# Shaping a minibinder against a 4Fe-4S ferredoxin

The target is a 4Fe-4S ferredoxin from Herpetosiphon. Its binding site combines helices and loops, with nonpolar patches lying beside charged side chains.

Target sequence: MFLPVINLQRCVACGVCETVCPTKAVTLEQQQAVLSQPEACTFCDRCEAACPTEAISRSFAIRFAPSSQPLTKAQLGQLNLGDR

Starting binder, 73 residues: SSVKDEILAVLDKLANGGDVSVDDVEKLIDKTKNKKIKIFLEAIAITLEKGDKDKAKKQADIAKEVVEEQDPD

Folding the sequences together gives this model.
Amino acid sequence: MFLPVINLQRCVACGVCETVCPTKAVTLEQQQAVLSQPEACTFCDRCEAACPTEAISRSFAIRFAPSSQPLTKAQLGQLNLGDR
Amino acid sequence: SSVKDEILAVLDKLANGGDVSVDDVEKLIDKTKNKKIKIFLEAIAITLEKGDKDKAKKQADIAKEVVEEQDPD
Repeated sequence: MFLPVINLQRCVACGVCETVCPTKAVTLEQQQAVLSQPEACTFCDRCEAACPTEAISRSFAIRFAPSSQPLTKAQLGQLNLGDR
Repeated sequence: SSVKDEILAVLDKLANGGDVSVDDVEKLIDKTKNKKIKIFLEAIAITLEKGDKDKAKKQADIAKEVVEEQDPD
């Protein structure tokens, strides 16, 4: 299970992610979506699904670790902490 | 003529400060198959239940763009 990763360059500060989060793990702070309480996250997909600009996603790189193949350069780029 | 047109009409009314009820929004949610649109409408309904009309108007403005780009069916 992976915490949501927020691309602030895509965020339009609509507040929907905060509204739909059942535990307020994701909040709107200073016009930006923030995972302010990651321990409260229930790992639902409501914030990701509702985001109008698709600014919120969960990392897929861990899902690419098959027993026989290393990650590609593109997938490793996504693991670079999603600093955007 | 369609679910899309119906959703856009309610969203436009709300964005312009019209009197839109929680029930009006919940009926749209029931007709919507698109997950993104469905959850966005749920957020608007929650905001209206809390009585935060200013936030609901902002969400409705943004939702209109989402609905125009997506197919609620």

All structures and outcomes here come from computational prediction, and none is measured.

The starting binder meets the target through helices 3 and 4. On helix 3, binder I39 and F40 cover nonpolar surface, while binder K35, K36 and E42 form salt bridges with target D45, E54 and R46, respectively. On helix 4, binder I62 and V66 rest against target P52.

Each variant is made from, and compared with, the best design so far, called the template. Changed positions always belong to the binder.

## The two contact helices

Our model suggests that F to H at position 40, D to A at position 61 and E to L at position 65 together enhance recognition of the target. The pose shifts, and binder H40 trades phenylalanine's contacts with target V16 and P52 for a hydrogen bond to the backbone of target A50. On helix 4, two acids without steady partners give way to nonpolar residues: both touch target L79, and binder L65 also reaches target L71. Either the hydrogen bond or the covering of these leucines could explain the gain. This variant becomes the template.

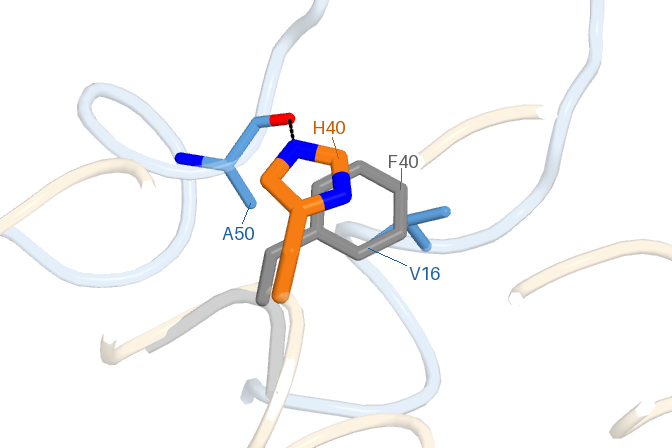
F to H at position 40, with the old binder laid onto the new pose: old side chain gray, new one orange, and target V16 and A50 blue. Dashes in these pictures mark polar contacts in a single prediction; the description keeps to bonds found in a majority of the models.

With K to Q at position 35, K to M at position 55 and L to V at position 65, the binder is predicted to hold the target less firmly. Position 35 loses its salt bridge to target D45, and position 55 its hydrogen bond to target T19. The shorter valine keeps target L71 but exchanges L79 for L76. Any of these could contribute, and the template stays.

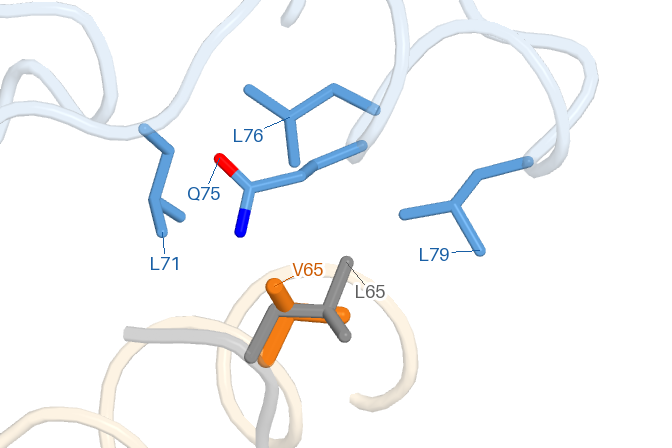
L to V at position 65, beside target L71, Q75, L76 and L79.

With I to V at position 39, E to T at position 42 and L to E at position 65 in place, predicted binding falls sharply. The binder adopts a different pose, moving position 39 from target V20, R46 and A50 to target G15, V16 and T19. Target R46 now pairs with binder E65 instead of position 42, so relocating the acid may encourage the rearrangement.

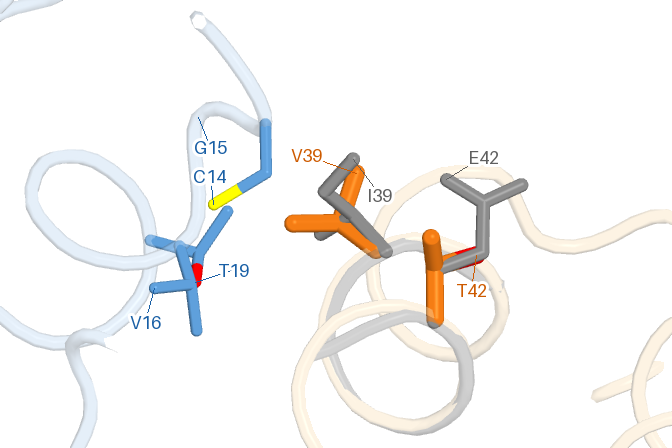
I to V at position 39 and E to T at position 42, near target C14, G15, V16 and T19, with the old binder laid onto the new pose.

## The edges of the interface

For the variant with I to N at position 46 and K to R at position 55, binding is expected to deteriorate greatly. Polar asparagine loses isoleucine's contact with target T19. Arginine keeps the positive charge but only grazes target E18 and T19, losing lysine's hydrogen bond. Both changes loosen contact with the same threonine, a plausible source of the damage.

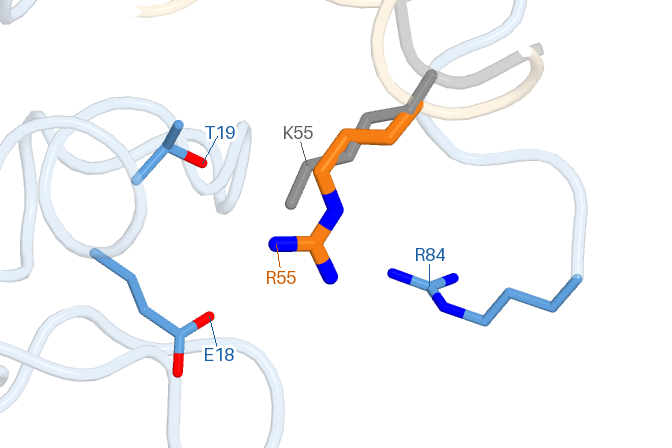
K to R at position 55, with target E18, T19 and R84.

In the calculation, K to G at position 36 with E to Q at position 69 appears to compromise binding severely. Binder K36 donates hydrogen bonds to the backbone of target A49 and C51, and these vanish with glycine, which also tends to destabilize helices. Binder Q69 settles against target L71, but binder I46 and Q59 lose interactions with target T19.

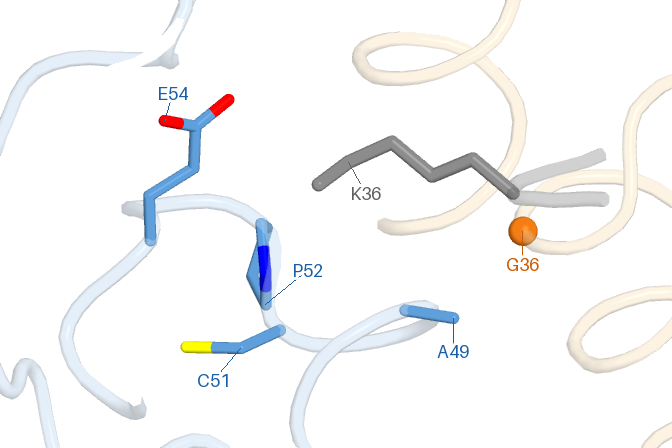
K to G at position 36, with target A49, C51, P52 and E54.

## The nonpolar center

Our model suggests that I to Y at position 39 with V to M at position 66 hinders recognition. Tyrosine leaves target V20 and A50 to lie along D45, R46 and A49, hydrogen bonding to the aspartate. Methionine gives up valine's contact with target P52. The added hydrogen bond apparently does not make up for what is lost.

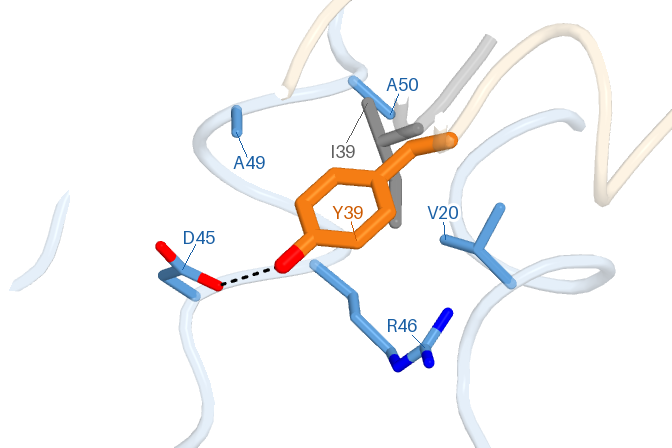
I to Y at position 39, among target V20, D45, R46, A49 and A50.

With K to V at position 36, I to Q at position 62 and L to V at position 65, the binder is predicted to hold the target far less firmly. The model cannot place this variant reliably, so its contacts are unknown. In the template, binder K36 bonds to the target backbone, while binder I62 and L65 together cover target P52, L71, L79 and L81. Disturbing both helices at once may leave too little to anchor the binder.

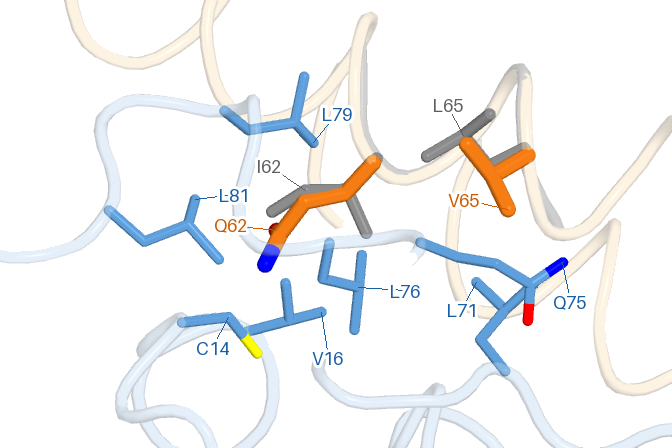
I to Q at position 62 and L to V at position 65, laid onto the template's pose near target C14, V16, L71, L76, L79 and L81.

With I to A at position 39 and E to Y at position 42 in place, predicted binding falls steeply. Again the placement is uncertain. Both original residues engage target R46, one by packing and one by charge, and the changes probably remove both kinds of support.

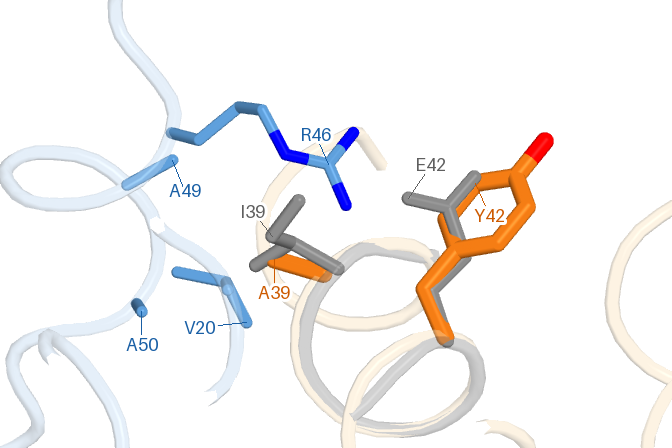
I to A at position 39 and E to Y at position 42, laid onto the template's pose beside target V20, R46, A49 and A50.

For the variant with I to R at position 39 and H to F at position 40, modelled binding deteriorates greatly. Binder R39 gains a salt bridge to target D45 but brings positive charge close to target R46, which loses its pairing with binder E42. Phenylalanine returns to target V16 and P52, giving up the backbone hydrogen bond. Repulsion and the lost bonds may all contribute.

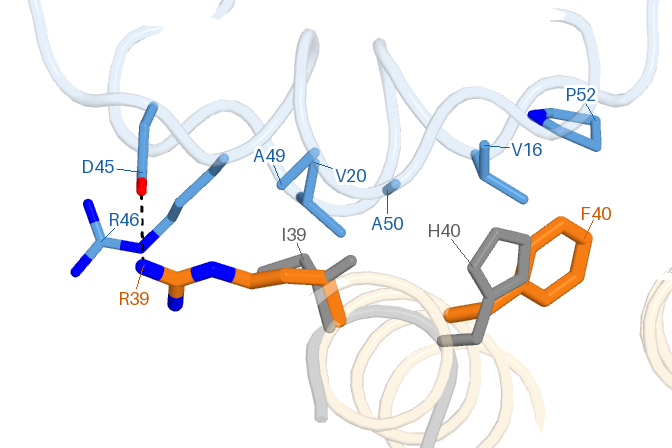
I to R at position 39 and H to F at position 40, with target V16, D45, R46, A50 and P52.

In the calculation, combining I to F at position 39, A to G at position 61 and E to Q at position 69 appears roughly neutral. Phenylalanine lies against target D45, R46 and A49, showing that a ring can fit here. Glycine has little contact with target L79, while binder Q69 gains contact with target L71. Gains and losses may cancel, and the template is retained.

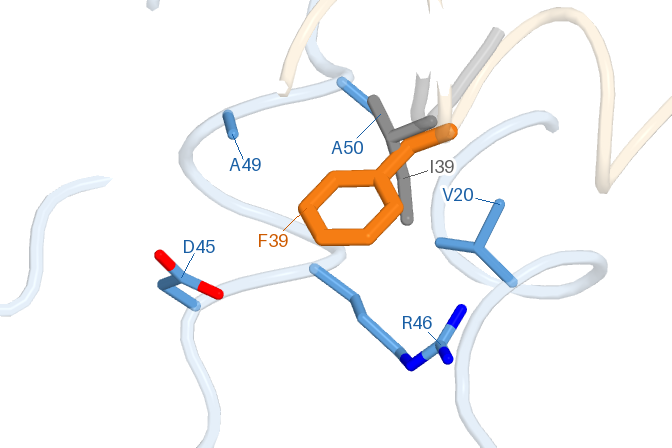
I to F at position 39, among target V20, D45, R46, A49 and A50.

## Along helix 3 and the end of helix 4

Our model suggests that K to Q at position 35, K to R at position 36 and E to Q at position 69 leave recognition about the same. The salt bridge to target D45 disappears, but binder R36 pairs with target E54 and bonds to the backbone of target E48 and A49. Binder Q69 makes only glancing contact. Arginine seems able to fill lysine's role, though these changes are not carried forward.

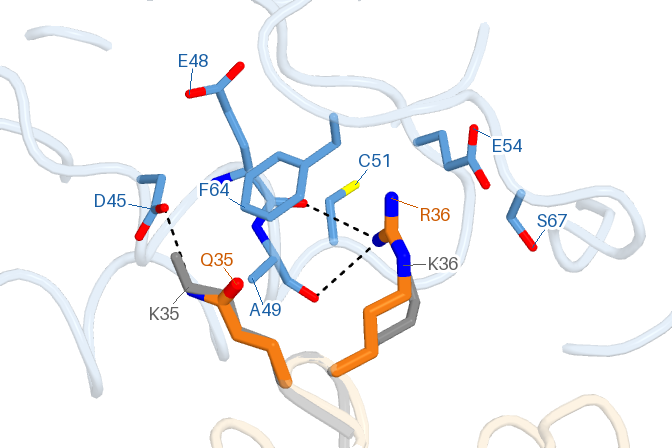
K to R at position 36 and K to Q at position 35, near target D45, E48, A49, C51 and E54.

With I to P at position 44 and E to T at position 69, the binder is predicted to hold the target more firmly. Position 44 has no steady target contact before or after, and position 69 only brushes target L71 in both, so direct contacts do not explain the gain. Elsewhere, binder K36 exchanges its bond to target C51 for a salt bridge with target E54, and binder A43 eases away from target T19. Proline usually distorts a helix and might reposition helix 3, but that is conjecture. This variant becomes the template.

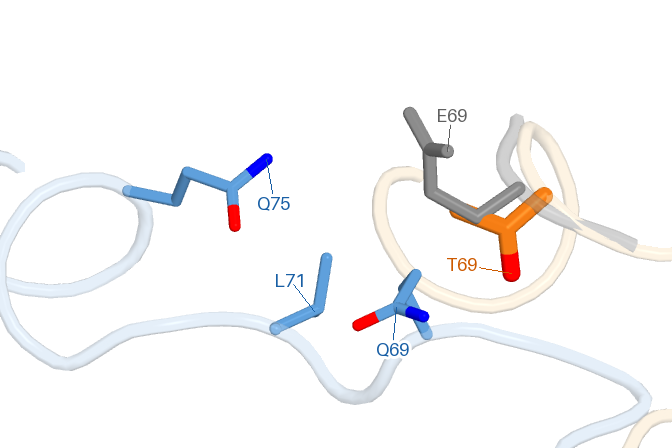
E to T at position 69, beside target Q69, L71 and Q75.

With K to E at position 35, K to M at position 55 and I to V at position 62 in place, predicted binding falls sharply. Position 35 loses its salt bridge to target D45, and binder K36 loses its own to target E54. Methionine finds target R84, and valine keeps target P52 and L81 while adding L76. Since that packing survives, reversing a charge beside the target's acids is the likeliest cause.

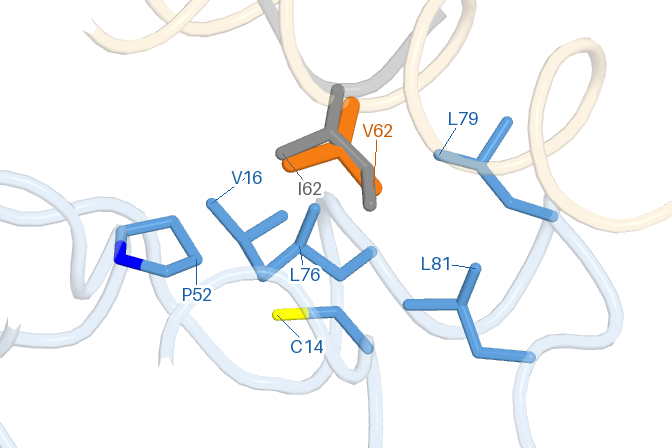
I to V at position 62, with target C14, V16, P52, L76, L79 and L81.

For the variant with K to G at position 36 and A to T at position 43, binding is expected to deteriorate greatly. Glycine loses the salt bridge to target E54 and most contact with target A49. Threonine meets target T19 and V20, but binder I46 slips off that same T19. Both variants with glycine at position 36 fare badly, suggesting that the long, basic side chain matters.

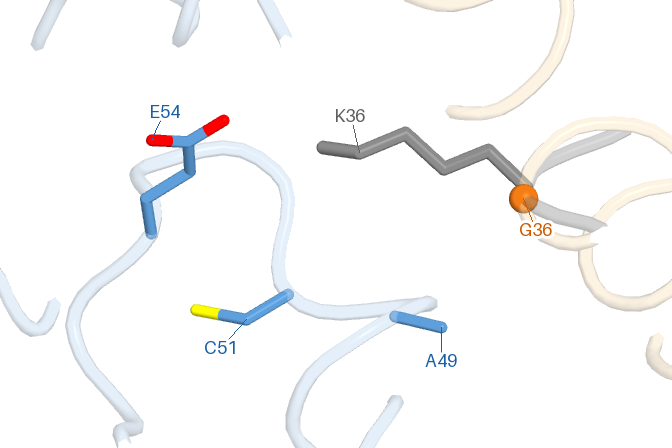
K to G at position 36, with target A49, C51 and E54.

## The surface around target R46 and A50

In the calculation, I to V at position 39, H to F at position 40 and E to T at position 42 appear to compromise binding severely. No dependable pose emerges. The changes shorten a central nonpolar side chain and remove the groups that bond to target A50 and R46, probably weakening three neighboring anchors together.

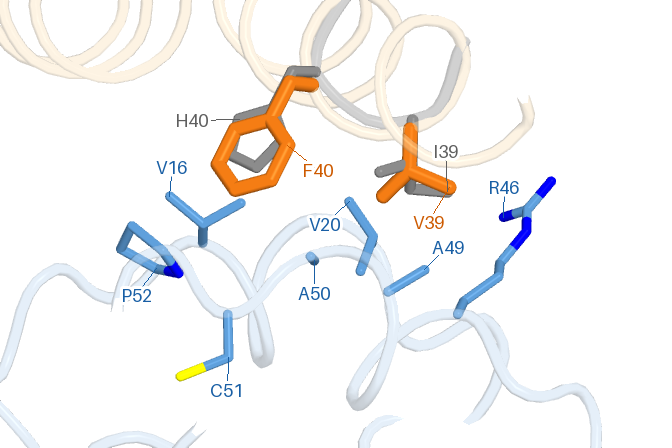
I to V at position 39 and H to F at position 40, laid onto the template's pose near target V16, V20, R46, A50 and P52.

Our model suggests that I to A at position 39 with Q to N at position 70 hinders recognition. Alanine keeps target A49 and A50 but no longer reaches V20 or R46, and binder V66 loses target P52. Position 70, in a loop, only skims target S68 either way, so the smaller side chain at position 39 is the likelier cause. The template stays.

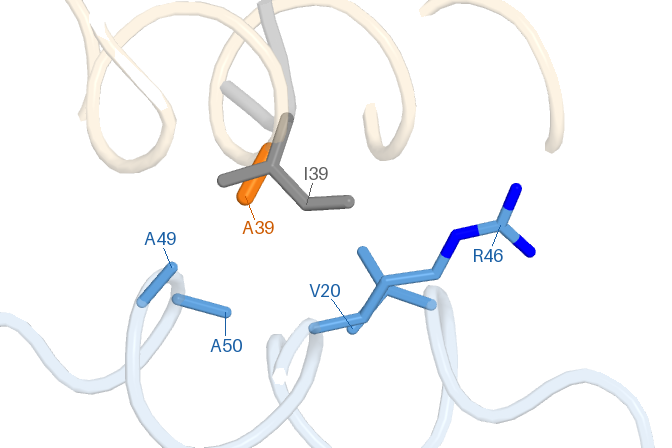
I to A at position 39, with target V20, R46, A49 and A50.

## The whole interface

The best design carries F to H at position 40, I to P at position 44, D to A at position 61, E to L at position 65 and E to T at position 69. It is predicted to bind far better than the starting binder, and its interface is modelled with confidence.

Final binder: SSVKDEILAVLDKLANGGDVSVDDVEKLIDKTKNKKIKIHLEAPAITLEKGDKDKAKKQAAIAKLVVETQDPD

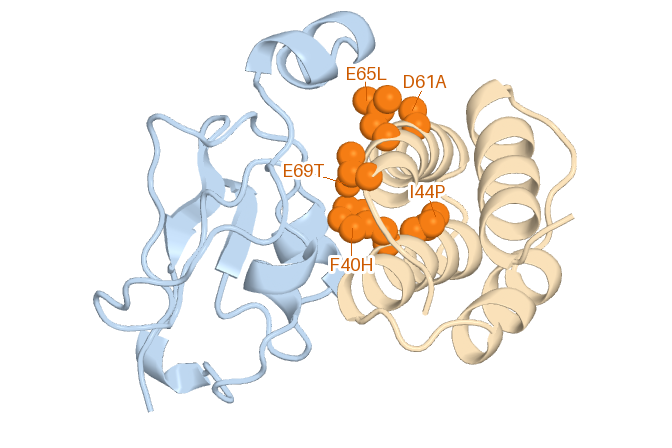
The final complex, with the target pale blue, the binder pale orange and side chains that differ from the start as orange spheres.

On helix 3, the predictions favor a sizeable nonpolar residue at position 39: isoleucine spans target V20, R46, A49 and A50, and phenylalanine seems tolerated. Around it, they favor histidine at 40 for the backbone of target A50, glutamate at 42 for target R46, and lysine or arginine at 36 for target E54. Binder I46 covers target T19, while binder K35 pairs with target D45 but appears more replaceable.

On helix 4, they favor nonpolar residues at positions 61, 62, 65 and 66, facing target P52, L71, L79 and L81. Binder P44 and T69 are supported only as a pair, without a clear mechanism.

The predictions argue against acids at positions 35 and 65, glycine or valine at 36, small or positive side chains at 39, loss of the acid at 42, and polar replacements at 46 and 62. Because every variant combines changes, each of these preferences remains an inference.